The binder covers a surface of 6,7-dimethyl-8-ribityllumazine synthase made of helices, adjoining strands and short loops, with hydrophobic side chains interspersed among polar and charged ones. All structures and binding effects described here are predicted by computation, and none has been measured.

Target sequence: MSKAGAPTLSVDGTGLRVAVVAASRHTTVMDGLLDGARRALAEAHVEDVREVRVPGSFELPVAAARLAREGYDAVVALGVVIRGGTPHFDYVCQAATWGLTQASVETGVPVGFGVLTCDDEQQALDRAGLPGSAEDKGHEAATAAVATVLALR

Starting design, a 71-residue minibinder: QFDDDFDFFFFLYDAIYQSVPDDDKEKLREAFDEFLDYAREKEKEKGSPLSFSEYATAFFTFLARFLRRRR

In silico complex, binder last:
Amino acid sequence: MSKAGAPTLSVDGTGLRVAVVAASRHTTVMDGLLDGARRALAEAHVEDVREVRVPGSFELPVAAARLAREGYDAVVALGVVIRGGTPHFDYVCQAATWGLTQASVETGVPVGFGVLTCDDEQQALDRAGLPGSAEDKGHEAATAAVATVLALR
Amino acid sequence: QFDDDFDFFFFLYDAIYQSVPDDDKEKLREAFDEFLDYAREKEKEKGSPLSFSEYATAFFTFLARFLRRRR
């Protein structure tokens, strides 16, 4: 329903080093999230981008924590958890969110949260910035991460 | 649902509160209060509980405000 307007944040991420960590499950959704994040980082002029893939959303925290400790200015975490397709849906959502929070607080490195938690695949597709999607959550997550880094300078 | 998600994010806040230096605790509480106010306002407007991802997105936005305030 609510459609985010075109990204209106005017951010200049020149000189930033940004890591993008993305889960591998649900290929079509993840392709959309990654494309959105790449577009946001390009629009912000971030030239130093490291992309890392992990098997699923449960692995996002450990990867994000390692990337944060490697001196990246921000970590964009991308994933999707679908209730009908993921056993222990609530547990996975909570564990990923908890781990990403700890990674961010402990390192002082902002995390752009782009983990979709959906009731079904159609909701995920609609939020992944694909043609016809109502939302562009990968783009939003990366934009927010850069904006946060700039505010912390 | 609402109470369960709220309980989870409150637990998350409490765990962070115990782990940060004393100089950061007031700033963390301020950010979390803003998160709570935002979430309650949105639930009233929506007429139903926020989804987990809606809570999480809001939480990371306010967490970023905490990181900014730590400076």
């Amino acid at each position: 329903m609510s459609k985010a307007g075109a990204p209106t944040l005017s951010v200049d991420g020149t000189g930033l080093r940004v890591a993008v960590v993305a889960a591998s499950r649900h290929t079509t959704v993840m392709d959309g999230l990654l494309d959105g994040a790449r577009r946001a980082l390009a629009e912000a002029h971030v030239e130093d981008v490291r992309e890392v893939r992990v098997p699923g959303s449960f692995e996002l925290p450990v990867a994000a924590a390692r990337l944060a400790r490697e001196g990246y200015d921000a970590v964009v975490a991308l994933g999707v958890v679908i209730r009908g397709g993921t056993p222990h849906f609530d547990y996975v959502c909570q564990a990923a969110t908890w781990g990403l929070t700890q990674a961010s607080v402990e390192t002082g490195v902002p995390v752009g949260f782009g983990v979709l938690t959906c009731d079904d695949e159609q909701q995920a597709l609609d939020r992944a910035g694909l043609p016809g999607s109502a939302e562009d959550k990968g783009h939003e997550a990366a934009t927010a991460a850069v904006a946060t880094v700039l505010a912390l300078r | 649902q609402f109470d369960d998600d709220f309980d989870f994010f409150f637990f998350l806040y409490d765990a962070i509160y115990q782990s940060v230096p004393d100089d950061d605790k007031e700033k963390l509480r301020e950010a979390f209060d803003e998160f709570l106010d935002y979430a309650r306002e949105k639930e009233k407007e929506k007429g139903s509980p926020l989804s987990f991802s809606e809570y999480a997105t809001a939480f990371f936005t306010f967490l970023a405000r905490f990181l900014r305030r730590r400076r």

Each mutant is made from and compared with the parent, the best design so far. Mutations are always in the binder, and the residues it is said to contact belong to the target.

What does L63M, in the binder's third helix, do?

Result: The calculation disfavors it. Leu63 packs against the target's Thr101 and Val105, whereas the mutant has no reliable pose. Branched leucine may fit this helical surface better than flexible methionine.

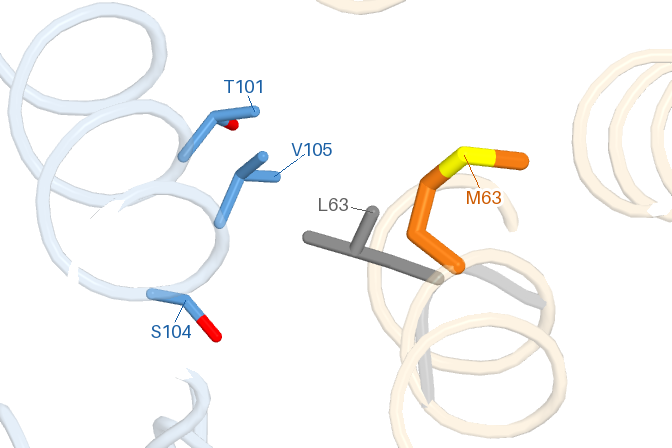
L63M overlaid on the parent's pose near Thr101, Ser104 and Val105, with the old side chain gray, the new one orange and target residues blue. Only one of the repeated predictions is pictured each time, with dashes for its possible hydrogen bonds; the text counts only contacts that most of the models share.

How does L12V/L67G, spanning the first and third helices, fare?

Result: It is strongly disfavored. Leu12 rests on the target's Trp98 and Thr101, and Leu67 on Pro110 and Leu152. The mutant cannot be placed confidently, perhaps because both mutations remove hydrophobic bulk and weaken helix formation.

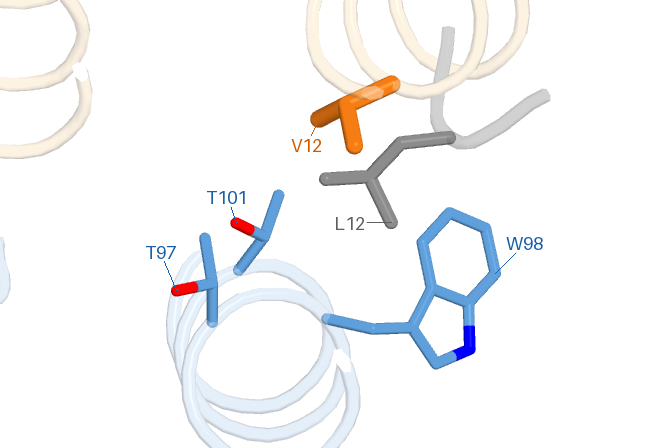
L12V beside the target's Thr97, Trp98 and Thr101.

What happens with F8I/F60T, in the same two helices?

Result: The calculation strongly disfavors the pair. Phe8 lies against the target's Gln94 and Thr97, while Phe60 covers Leu100, Thr101, Val111 and Phe113. No dependable pose emerges. Small, polar threonine seems ill suited to that largely nonpolar patch, but either mutation could be responsible.

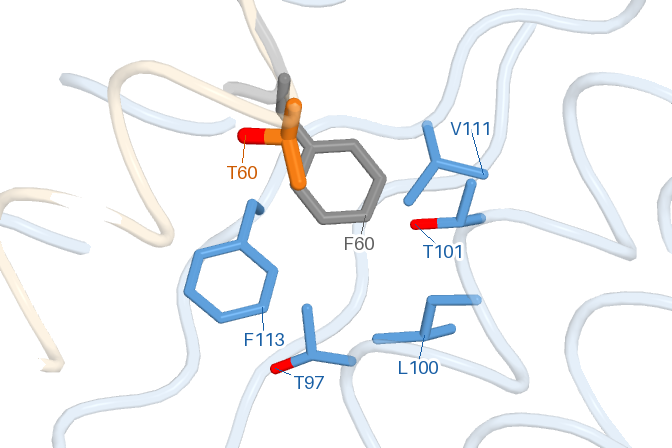
F60T overlaid on the parent's pose near the target's Leu100, Thr101, Val111 and Phe113.

How does F60I/A64V, within the third helix, compare?

Result: This mutant is heavily disfavored. Its pose is uncertain. Isoleucine replaces the ring on the Phe113 patch, and valine adds bulk where Ala64 meets the target's Thr148. Two beta-branched residues a turn apart may strain the helix.

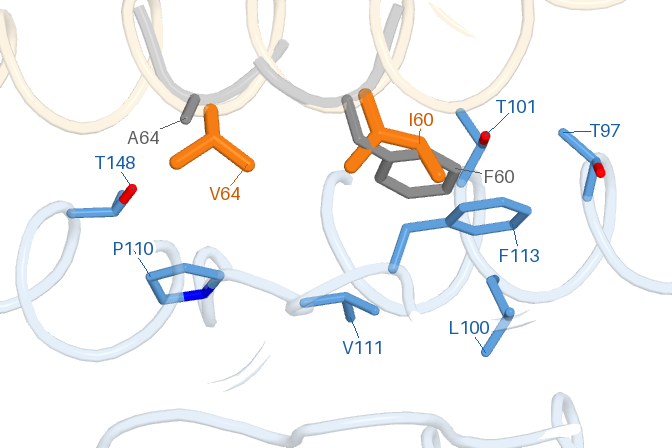
F60I/A64V overlaid on the parent's pose near the target's Val111, Phe113 and Thr148.

What about F8I/R71A, which also changes the binder's last residue?

Result: It is disfavored by a wide margin. Besides Phe8's ring, it removes the side chain of Arg71, which packs on the target's Leu152 and hydrogen-bonds to its backbone. The mutant lacks a trustworthy pose. Ile8 recurs in a poor result, though never alone.

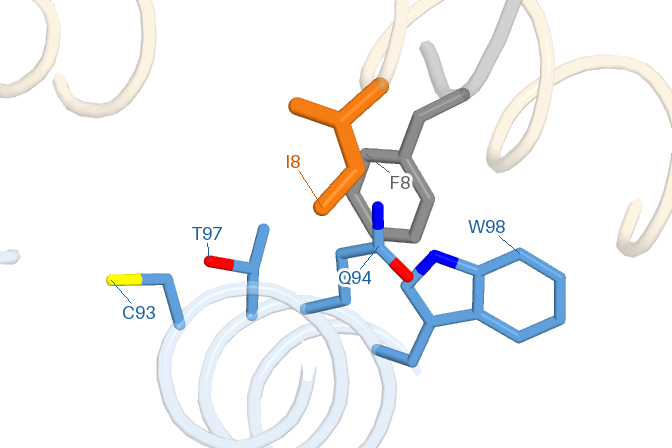
F8I beside the target's Gln94, Thr97 and Trp98.

What follows from S48R/S53D, in a loop and early in the third helix?

Result: The calculation favors it, and it becomes the parent. Position 48 has no lasting contact before or after. Like serine, Asp53 packs on and hydrogen-bonds to the target's Thr117, but it also bonds to that residue's backbone and forms a salt bridge with Arg127. This charge pairing is the likeliest source of the gain. Elsewhere, Phe8 reaches Trp98 and Arg68 leaves Ala151.

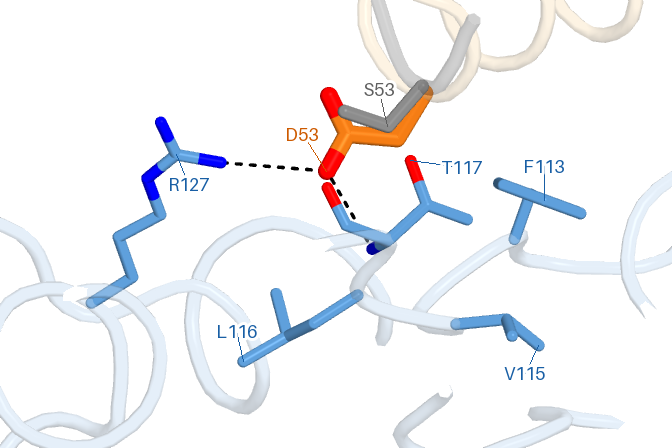
S53D beside the target's Leu116, Thr117 and Arg127.

How does the new parent respond to D53G/L67Q?

Result: The mutant is strongly disfavored. Gly53 only grazes the target's Thr117, losing the hydrogen bonds and salt bridge. Leu67, which in this parent rests on Gly108, becomes a glutamine bonded to the backbone of Ser104. That bond apparently cannot offset the losses.

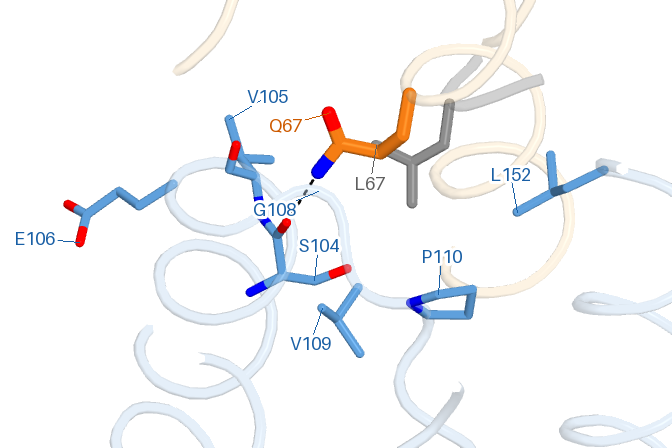
L67Q beside the target's Ser104, Gly108 and Pro110.

What is the effect of F8Y/F9V, in the first helix?

Result: The calculation weighs heavily against it. Tyr8 keeps the target's Gln94 and Thr97 and hydrogen-bonds to the Gln94 backbone, but loses Trp98. Val9 gives up Phe9's packing on Thr97. The binder's Leu12, Phe52 and Asp53 also lose contacts, suggesting that the disturbance spreads.

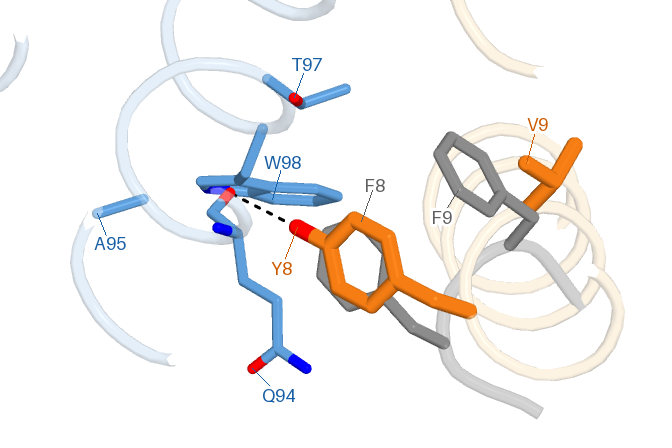
F8Y/F9V beside the target's Gln94, Thr97 and Trp98.

What does S19K/S51M, in the first helix and a loop, do?

Result: It is favored and carried forward. Neither serine has a steady contact, nor does Lys19 here, but Met51 packs on the target's Gln123 and Arg127. Methionine plausibly helps by covering the nonpolar stretches of those long side chains. Asp53 gains packing on Leu116, while Phe8 loses Trp98.

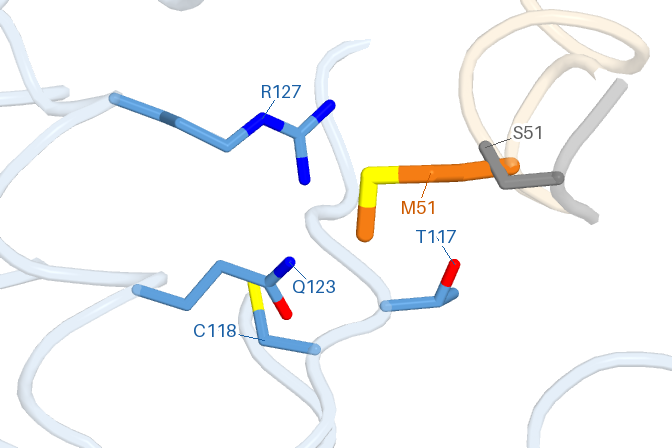
S51M beside the target's Gln123 and Arg127.

How does F60I fare alone?

Result: The calculation shows no clear preference, so the parent stays. Of the target residues under Phe60, isoleucine retains only Phe113, and smaller contacts shift elsewhere. Its thinner packing does not explain the tie. The earlier F60I/A64V result may reflect Val64 or the combination, although that parent was different.

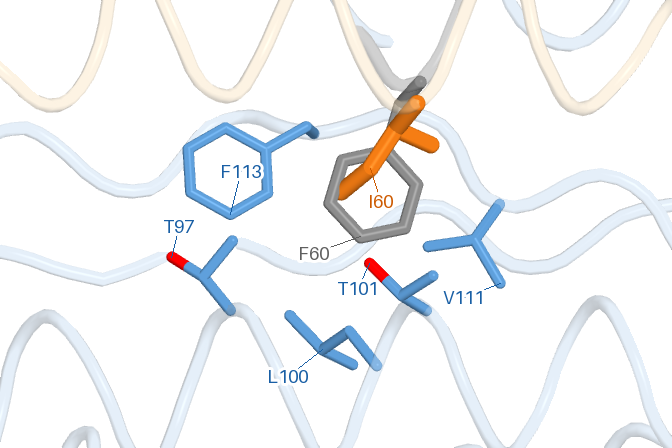
F60I beside the target's Leu100, Thr101, Val111 and Phe113.

What happens with F8L/R68K, near opposite ends of the binder?

Result: The pair is disfavored. Leu8 still meets the target's Gln94 and Thr97, and Lys68, like arginine, meets Leu152. The one loss is between the binder's Phe52 and Gln94, so the contacts explain little.

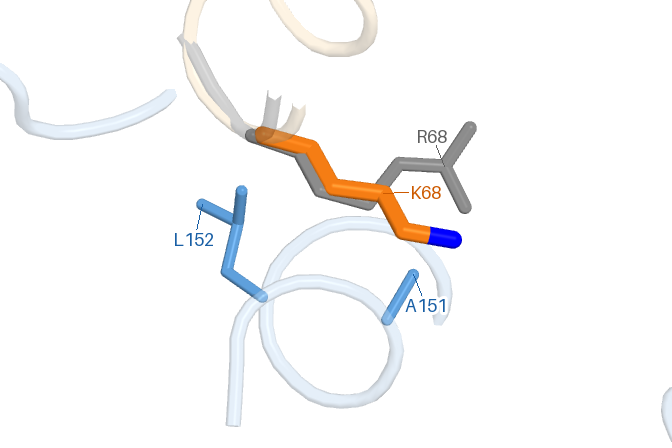
R68K beside the target's Ala151 and Leu152.

How does F11P/A15L, in the first helix, compare?

Result: It is neither favored nor disfavored, and is not kept. Phe11 and Ala15 both touch the target's Trp98. Pro11 scarcely reaches it, while Leu15 maintains contact. The larger leucine may compensate for the lost ring, even though proline usually disrupts helices.

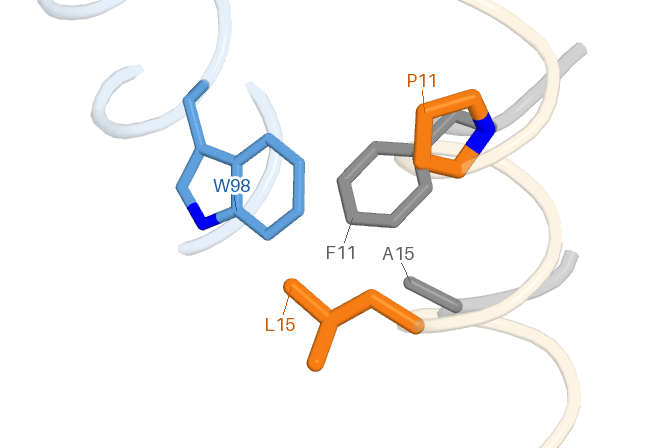
F11P/A15L beside the target's Trp98.

What about D53Y/F59L, in the third helix?

Result: The calculation strongly disfavors it. No reliable pose is found. Bulky, neutral tyrosine cannot reproduce Asp53's salt bridge with the target's Arg127, and leucine shortens the side chain that rests on Thr101. Either could matter.

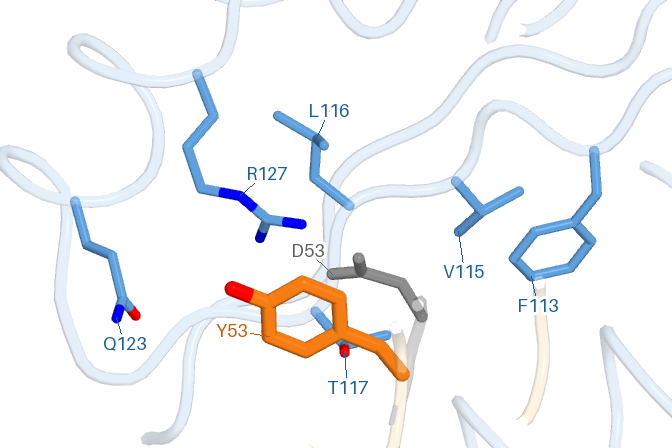
D53Y overlaid on the parent's pose near the target's Leu116, Thr117 and Arg127.

What does A56L/F59L do in that helix?

Result: This mutant is sharply disfavored. Leu56 keeps Ala56's contact with the target's Phe113 and adds Thr97, but Leu59 loses Thr101. Phe9 and Phe52 both leave Thr97, and Phe52 also leaves Gln94, suggesting that Leu56 crowds them out. A new salt bridge from the binder's Glu54 to Lys137 does not rescue the pair.

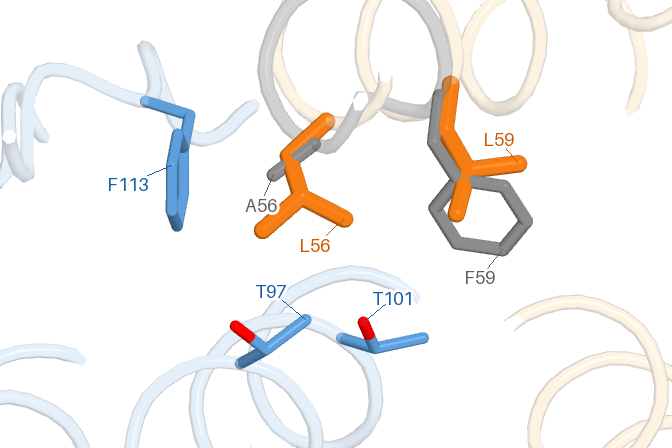
A56L/F59L beside the target's Thr97, Thr101 and Phe113.

How does T57A/R65I, also in the third helix, fare?

Result: Favored by the calculation, it replaces the parent. Position 57 only brushes the target's Phe113 either way. Arg65 has no steady partner, whereas Ile65 packs on Leu152, and Ala64 and Leu67 gain Pro110 and Ser104 respectively. Added hydrophobic packing probably helps, as may alanine's preference for helices.

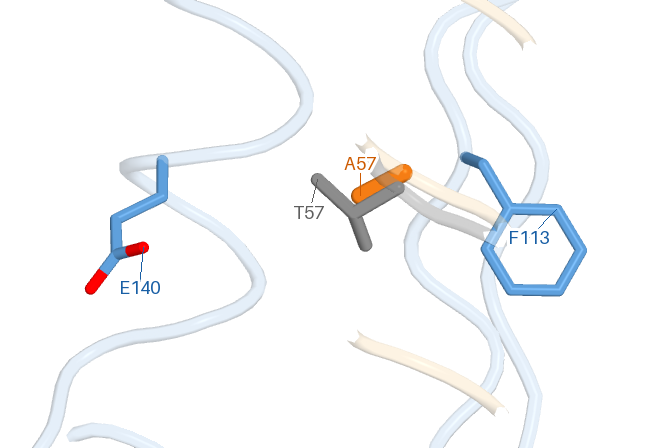
T57A beside the target's Phe113 and Glu140.

What is the effect of R68M, late in that helix?

Result: The calculation favors it, and it is kept. Arg68 packs only on the target's Leu152, while Met68 extends across Pro110, Val149, Leu152 and Arg153. An uncharged, flexible chain seems better suited to this mostly hydrophobic patch bordered by a positive charge.

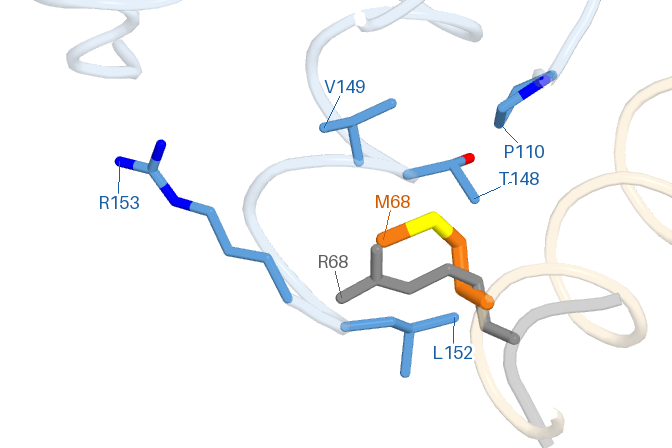
R68M beside the target's Pro110, Val149, Leu152 and Arg153.

This mutant is the best overall, carrying S19K/S48R/S51M/S53D/T57A/R65I/R68M. It is strongly favored over the starting design, with a confidently predicted interface.

Final design: QFDDDFDFFFFLYDAIYQKVPDDDKEKLREAFDEFLDYAREKEKEKGRPLMFDEYAAAFFTFLAIFLMRRR

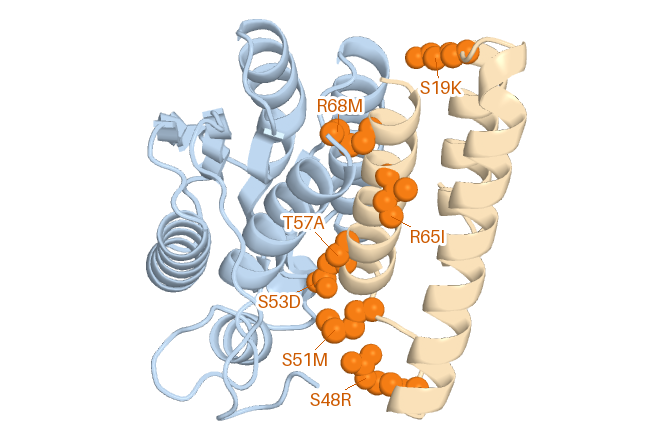
The final complex, with the target pale blue, the binder pale orange and side chains that differ from the start shown as orange spheres.

The predictions favor a binder that lays hydrophobic side chains along the target helix from Gln94 to Val105. The binder's Phe8, Phe9, Leu12, Phe52, Phe60 and Leu63 carry this face, though isoleucine is tolerated at 60 and positions 11 and 15 accept a joint change. At one edge, they favor aspartate at 53 against the target's Thr117 and Arg127, with methionine at 51 alongside. At the other, they favor nonpolar side chains at 65, 67 and 68 over the region of Gly108, Pro110 and Leu152. In the final model, the binder's Lys19 also pairs with Glu106.

The predictions argue against methionine at 63 and a return to arginine at 68. With less certainty, since these mutations come in pairs, they also discourage losing the charge at 53, enlarging Ala56 or Ala64, and replacing Phe8, Phe9, Leu12, Phe59 or Leu67.